Nanobody substitutions against a Streptomycetaceae carrier domain

The surface covered by the nanobody was a mostly helical face of a carrier domain-containing protein from Streptomycetaceae, with hydrophobic side chains lying among polar and charged ones. All structures and binding outcomes here were predictions drawn from modeled interfaces, not measurements.

Target sequence: MNGRELLAQCVSAPGVLDSLTDDQDLREAGLNSGEIVLAVMRLEERLGRALDDDEIASVTTIAGIDALLRPAGGPTADTQDAA

Starting nanobody: QVQLQESGGGLVQPGSSLRLSCAASGFDILYGEDHWVRQAPGKGPEWVSSIKIKSGPINYATSVKGRFSISRDNPSKTLYLQMNSLRPEDSAVYYCAAIILIKTDGSEESFLYRGQGTQVTVSS

This is the structural model for those sequences.
Amino acid sequence: MNGRELLAQCVSAPGVLDSLTDDQDLREAGLNSGEIVLAVMRLEERLGRALDDDEIASVTTIAGIDALLRPAGGPTADTQDAA
Amino acid sequence: QVQLQESGGGLVQPGSSLRLSCAASGFDILYGEDHWVRQAPGKGPEWVSSIKIKSGPINYATSVKGRFSISRDNPSKTLYLQMNSLRPEDSAVYYCAAIILIKTDGSEESFLYRGQGTQVTVSS
Repeated sequence: MNGRELLAQCVSAPGVLDSLTDDQDLREAGLNSGEIVLAVMRLEERLGRALDDDEIASVTTIAGIDALLRPAGGPTADTQDAA
Repeated sequence: QVQLQESGGGLVQPGSSLRLSCAASGFDILYGEDHWVRQAPGKGPEWVSSIKIKSGPINYATSVKGRFSISRDNPSKTLYLQMNSLRPEDSAVYYCAAIILIKTDGSEESFLYRGQGTQVTVSS
């Protein structure tokens, strides 16, 4: 699962994610604070631990979420179809 | 030092009521957006309700609207969730979260705090 897929589970209108760049601030793009709280909780579930303050500060962009999901912090058994 | 502490969870029968409390220390919960979220074992987290600073709007998830009521007691810095007509699908760990927003022209800075959760189990 990547940051866009994680956020799609948190937002009421997933189509808004299609127009976002990875570096764009999620709240400026229209996500509300409740959707950010859900993203933190989903990340904590995936990582099996609570996020610290620095990690929570990273949950403001898709790139920040992707960084938290990378293998160094989380063993994602990828179903990637990368050629 | 900022802390949120949930309480009021328990084991109840369907149709029962519970009131959850979330006590804030180290900051003034009045100046934030306060949320209740929940997570059942094996499921993703679900947003339940929010209340914004002072006279801001109150919102509920469709699944709890009409049964749950969020409120905040400003003098005691306590957030509440009144849960009525509880159902087995309401069983979860309930967390309070506070987002303190500093808004300037065209930008916001926020700080997010979350408690450790309180267990609610609705079972016959």

Numbering ran sequentially along each chain, and residues belong to the binder unless marked as the target's. At the start, framework residues Val37, Pro45, Trp47 and Tyr95 covered the patch around target Leu38 and Met41. Gln39 hydrogen-bonded to target Glu45, and Arg114 formed a salt bridge with target Glu44. CDR1 and CDR3 met the target around its Ser33 and Val37. This design served as the first lead.

The first mutant carried L112I, at a CDR3 leucine that rested against target Val37 and Ile56. Binding was predicted to be impaired, and the substitution was dropped. The mutant could not be placed reliably on the target. Since leucine and isoleucine are isomers, shape probably mattered more than hydrophobicity in this version of the loop.

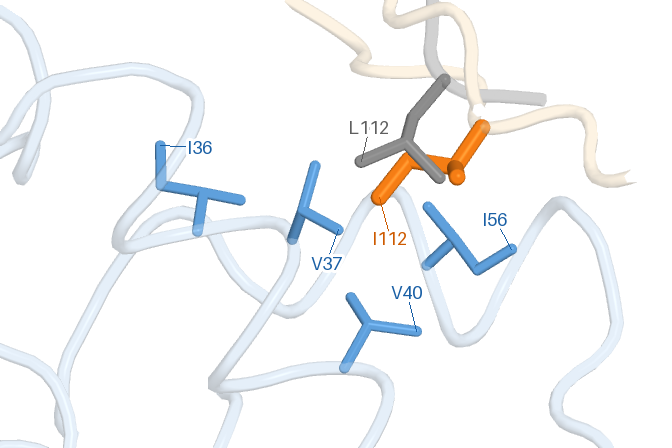
L112I is shown with the old side chain in gray, the new one in orange, and target Ile36, Val37, Val40 and Ile56 in blue. The close-ups each come from a single predicted structure, whose polar contacts are dashed; the text counts only contacts that most of the models share.

E33I, I102E and L112V were made together. Glu33 had hydrogen-bonded to target Ser33, Ile102 had no consistent partner, and Leu112 lay against target Val37 and Ile56. The set appeared to disfavor binding in the model and was not kept. No dependable bound arrangement emerged. Isoleucine could not have supplied the side-chain hydrogen bond, but the effects of the substitutions could not be separated.

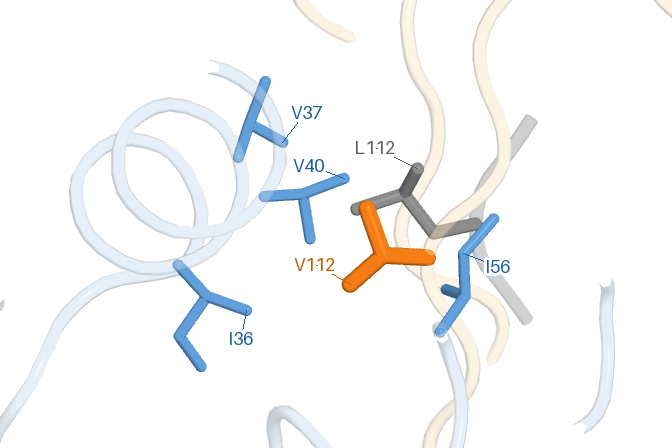
L112V is shown with target Ile36, Val37, Val40 and Ile56.

The next mutant combined E33H, A97I and E108T. Glu33 bonded to target Ser33, while Ala97 and Glu108 only grazed target Val37 and Arg27, respectively. Contact with the target was expected to weaken, so the current lead stood. The binding geometry was uncertain, leaving a disturbed hydrogen bond or crowding at position 97 as possible causes.

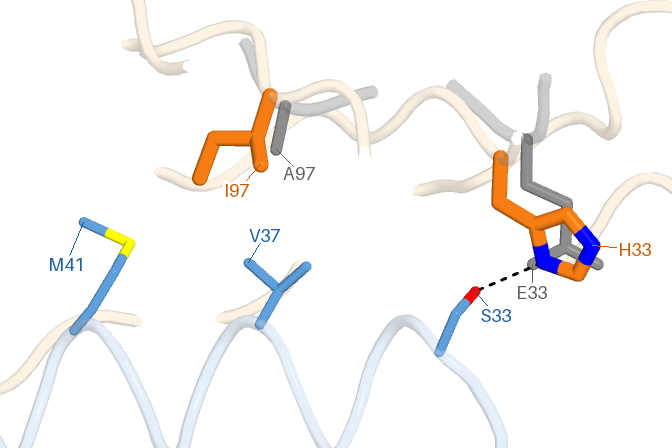
E33H and A97I are shown with target Ser33, Val37 and Met41.

S110L replaced a CDR3 serine that had no lasting contact with the target. This variant was predicted to bind more avidly than the current lead, and took its place. Leu110 lightly brushed target Arg27, Ile36, Ile56 and Ala57. A longer, nonpolar side chain plausibly began to cover hydrophobic surface that serine could not reach.

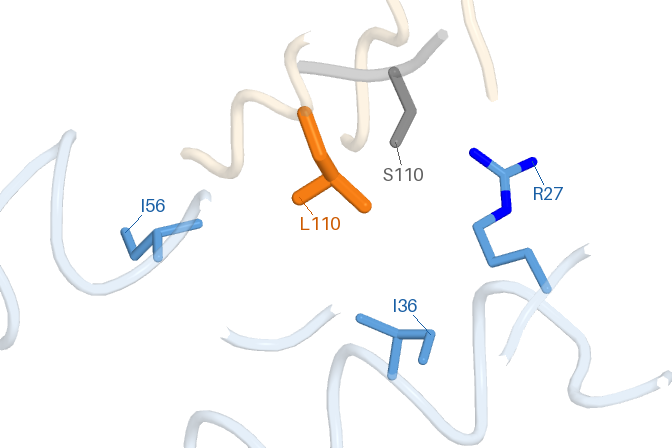
S110L is shown with target Arg27, Ile36 and Ile56.

On the S110L background, L101W enlarged a CDR3 residue that just reached target Arg27. Predicted binding was preserved, and the current lead was retained. Trp101 lay against target Arg27, Ile36 and Thr60. Ile99 gained contact with target Ile36, Leu110 met target Thr60, and Lys103 formed a salt bridge with target Glu28. However, Arg114 came away from target Met41, which may have offset the gains.

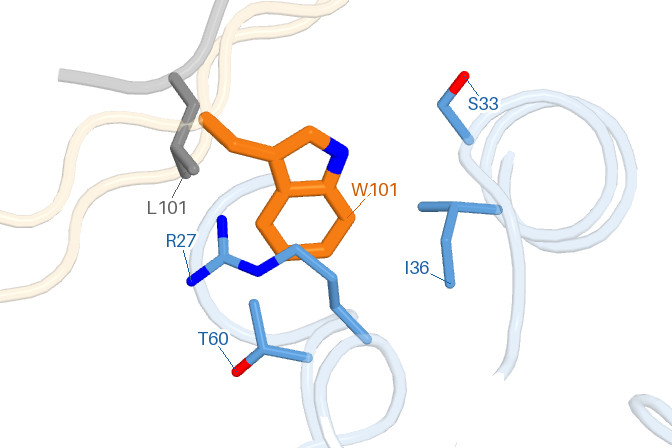
L101W is shown with target Arg27, Ser33, Ile36 and Thr60.

H35G, E108N and L112M followed. His35 in CDR1 had hydrogen-bonded to target Ser33 and pressed against both it and target Val37. Glu108 sat near the like charges of target Asp25 and Glu28, and Leu112 touched target Val37, Val40 and Ile56. Together, the substitutions appeared to strongly disfavor modeled binding and were discarded. No trustworthy placement was found. Losing the histidine ring may have outweighed any relief of charge repulsion, though its effect was not isolated.

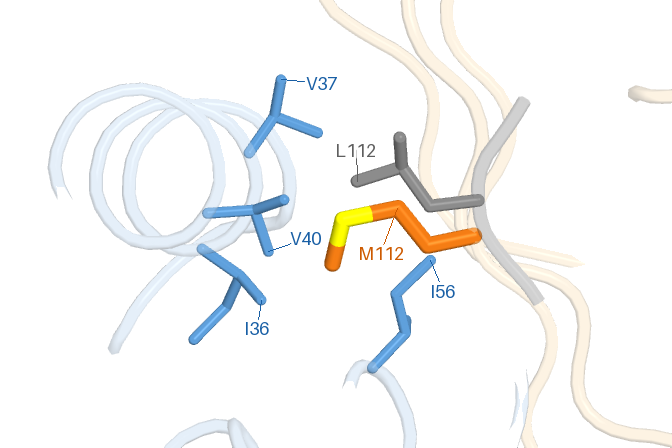
L112M is shown with target Ile36, Val37, Val40 and Ile56.

Another mutant joined E33N, I99H and E108R. In the current lead, Glu33 paired with target Arg27 as well as bonding to target Ser33. Ile99 in CDR3 rested on target Ser33 and Val37, and Glu108 lay near target Asp25 and Glu28. Contact was expected to weaken sharply, and the set was dropped. The model settled on no clear complex. A lost salt bridge or a polar ring beside target Val37 could each have contributed.

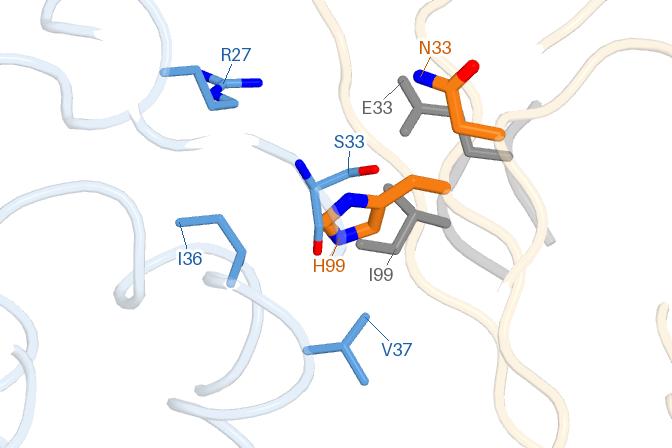
I99H and E33N are shown with target Arg27, Ser33, Ile36 and Val37.

I99V shortened the isoleucine lying on target Ser33 and Val37. The variant was predicted to bind about as well as the current lead and was not adopted. Val99 kept only its contact with target Ser33, His35 shifted from target Val37 to target Gly34, and Leu101 settled against target Arg27. Small rearrangements seemed to compensate for the missing carbon.

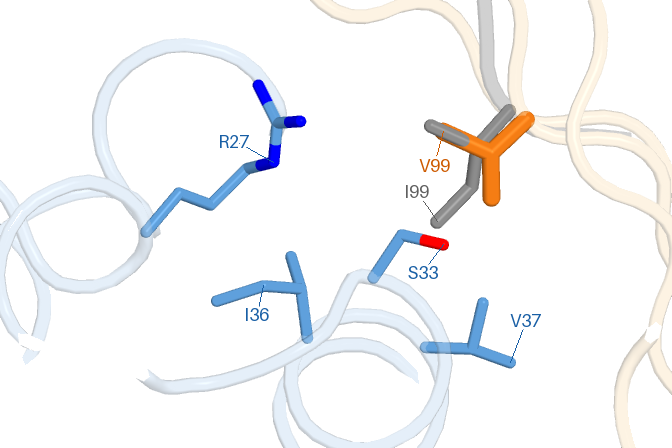
I99V is shown with target Arg27, Ser33, Ile36 and Val37.

E33V, I99F and L112P were then combined. Glu33 had engaged target Arg27 and Ser33, Ile99 touched target Ser33 and Val37, and Leu112 covered target Val37, Val40 and Ile56. Computed binding was severely impaired, and the current lead stayed. Without a reliable bound structure, the lost charge, the bulky ring and proline's restriction of the backbone all remained candidate explanations.

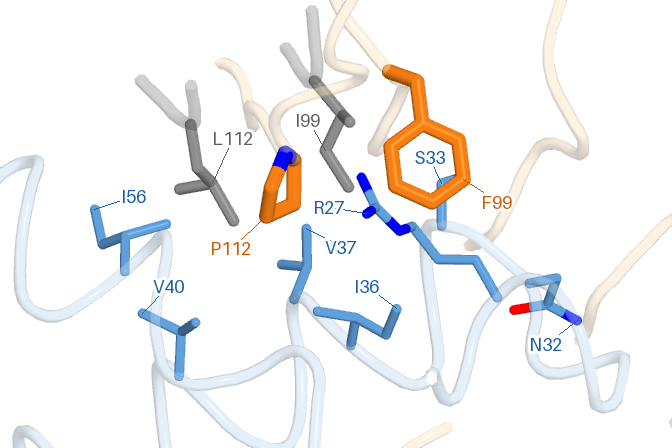
I99F and L112P are shown with target residues including Ser33, Val37, Val40 and Ile56.

E33R reversed the charge of the glutamate that bonded to target Arg27 and Ser33. Taken on its own, it appeared to strongly disfavor binding in the model and was rejected. Its new contacts could not be established. Arginine presumably turned the attraction to target Arg27 into repulsion, and the value of an acid here fitted the setbacks in every earlier mutant lacking Glu33.

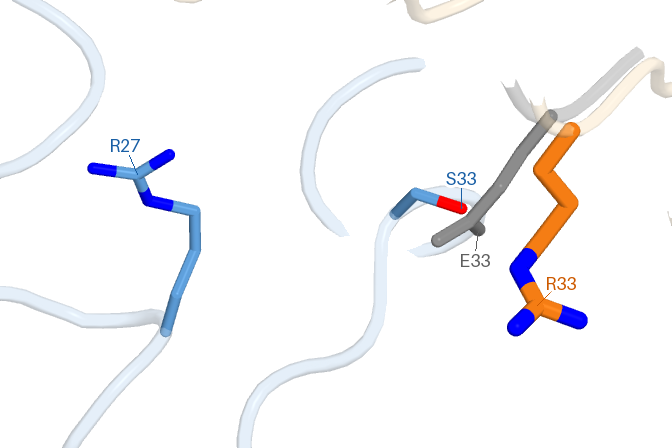
E33R is shown with target Arg27 and Ser33.

I99V and L101W returned alongside F111K. Ile99 sat on target Ser33 and Val37, while Leu101 and Phe111 skimmed target Arg27 and Asp53, respectively. Contact was expected to strengthen, and all three substitutions entered the current lead. Val99 touched target Ser33, Trp101 lay against target Arg27 and Thr60, and Lys111 only grazed target Asp53. Glu108 gained a salt bridge with target Arg27, Glu33 and His35 closed onto target Ser33 and Gly34, and Leu112 lost target Ile56. Lysine plausibly suited the nearby acid, but it was never tested alone, so the gain may have required the combination.

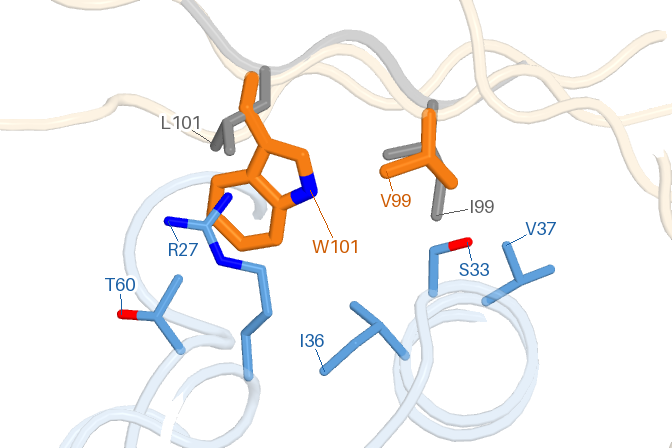
I99V and L101W are shown with target Arg27, Ser33, Ile36, Val37 and Thr60.

L112V was next made singly, at a leucine that now touched target Val37 and Val40. The variant was predicted to bind more avidly than the current lead and was carried forward. Val112 met target Val40 and Ile56, Glu109 reached target Ala57, and Lys111 formed a salt bridge with target Asp53. The smaller side chain may have let CDR3 seat more closely. Because valine had also appeared in an unfavorable early combination, its benefit may have depended on the surrounding residues.

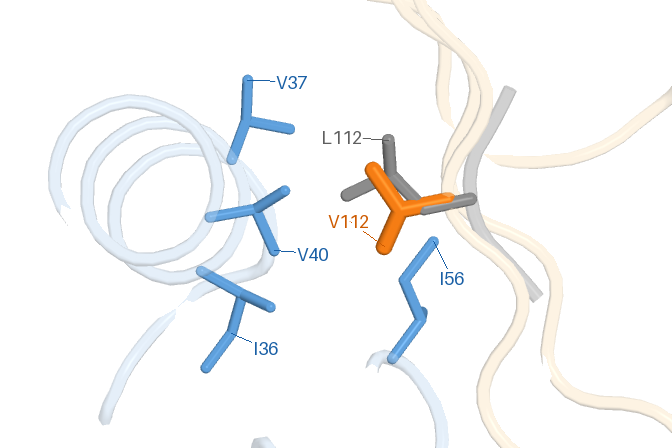
L112V is shown with target Ile36, Val37, Val40 and Ile56.

E109D, L110F and K111L altered consecutive CDR3 positions. Glu109 had touched target Ala57, Leu110 nestled among target Ile56, Val59 and Thr60, and Lys111 paired with target Asp53. Predicted binding was greatly impaired, and none was kept. Asp109 had no stable contact, Phe110 lay against target Ile36 and Thr60, and Leu111 merely brushed target Asp53. The lost salt bridge and altered packing probably shared responsibility.

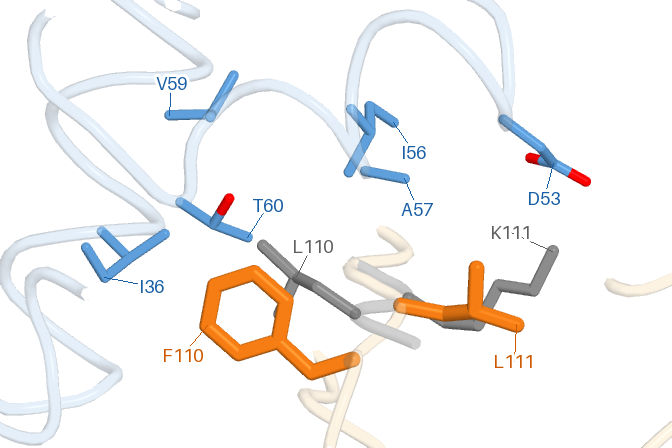
L110F and K111L are shown with target Ile36, Asp53, Ile56, Ala57, Val59 and Thr60.

H35T replaced the histidine that hydrogen-bonded to target Ser33 and lay over target Ser33 and Gly34. By itself, it appeared to strongly disfavor modeled binding and was set aside. Thr35 made only glancing contact with target Gly34 and Val37, and Glu109 lost target Ala57. Threonine was probably too short to reproduce the ring's bonding and packing.

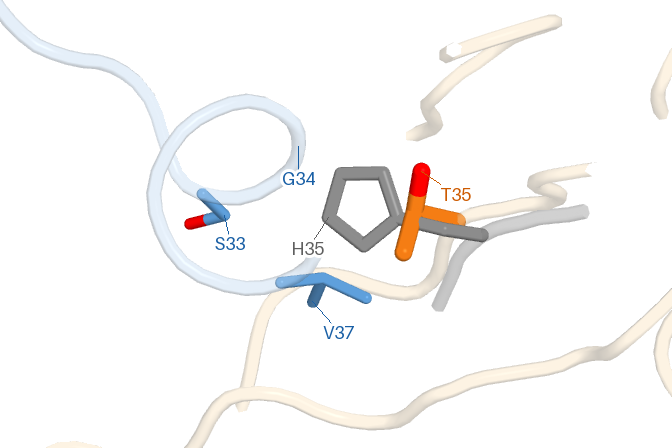
H35T is shown with target Ser33, Gly34 and Val37.

D28T changed a CDR1 aspartate with no regular target partner. Binding was expected to persist essentially unchanged, and the current lead was retained. Thr28 also stayed clear of the target, which likely explained the indifference.

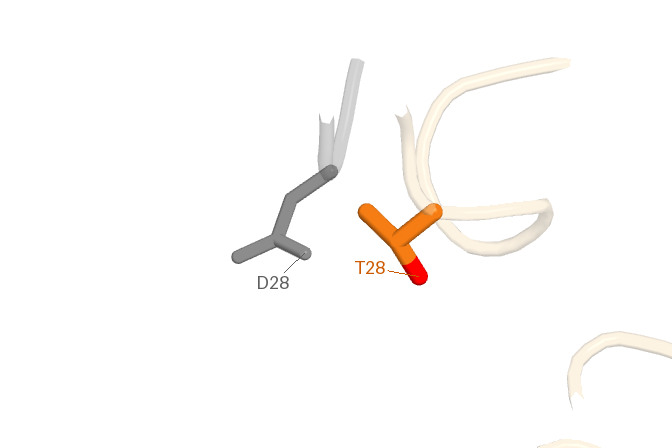
D28T is shown with no target residue near enough to draw.

H35K put lysine in place of the histidine bonded to target Ser33 and resting on target Gly34. The variant was predicted to bind far less avidly than the current lead and was dropped. No convincing complex was obtained. Together with the glycine and threonine results, this suggested that the site needed histidine's flat, hydrogen-bonding ring.

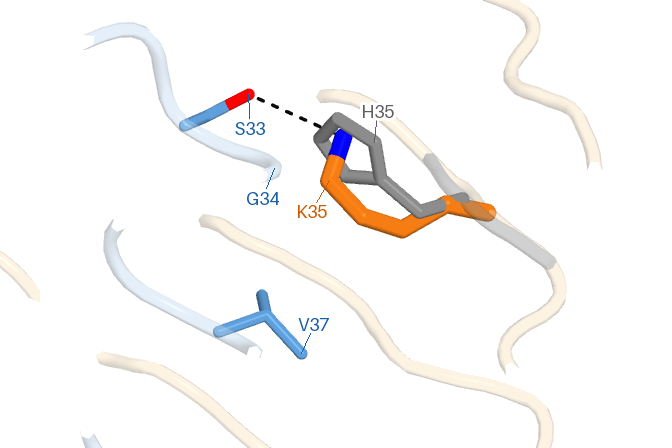
H35K is shown with target Ser33, Gly34 and Val37.

The best design overall carried I99V, L101W, S110L, F111K and L112V. It was predicted to bind far better than the start, with moderate confidence in its modeled interface.

Final nanobody: QVQLQESGGGLVQPGSSLRLSCAASGFDILYGEDHWVRQAPGKGPEWVSSIKIKSGPINYATSVKGRFSISRDNPSKTLYLQMNSLRPEDSAVYYCAAVIWIKTDGSEELKVYRGQGTQVTVSS

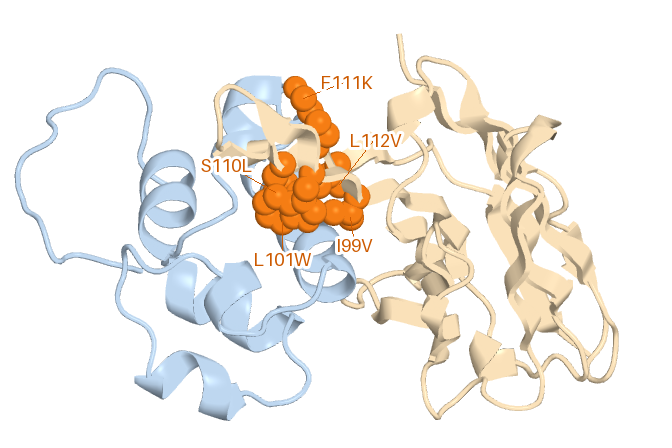
The final complex is shown with the target in pale blue, the binder in pale orange, and side chains that differ from the start as orange spheres.

For this target, the predictions favored keeping Glu33 and His35 against target Ser33, and placing aliphatic Leu110 and Val112 on the hydrophobic surface around target Val40, Ile56 and Val59. In combination, they also favored Trp101 and acidic Glu108 beside target Arg27, and basic Lys111 opposite target Asp53. Position 99 accepted isoleucine or valine. The framework's hydrophobic cover over target Leu38 and Met41, and its polar links to target Glu44 and Glu45, remained in the final design but were never varied. The predictions argued against a positive charge at position 33 and against replacing His35. Less certainly, because the evidence came from combined substitutions, they disfavored rings at 99 or 110, proline at 112 and removal of the charge at 111.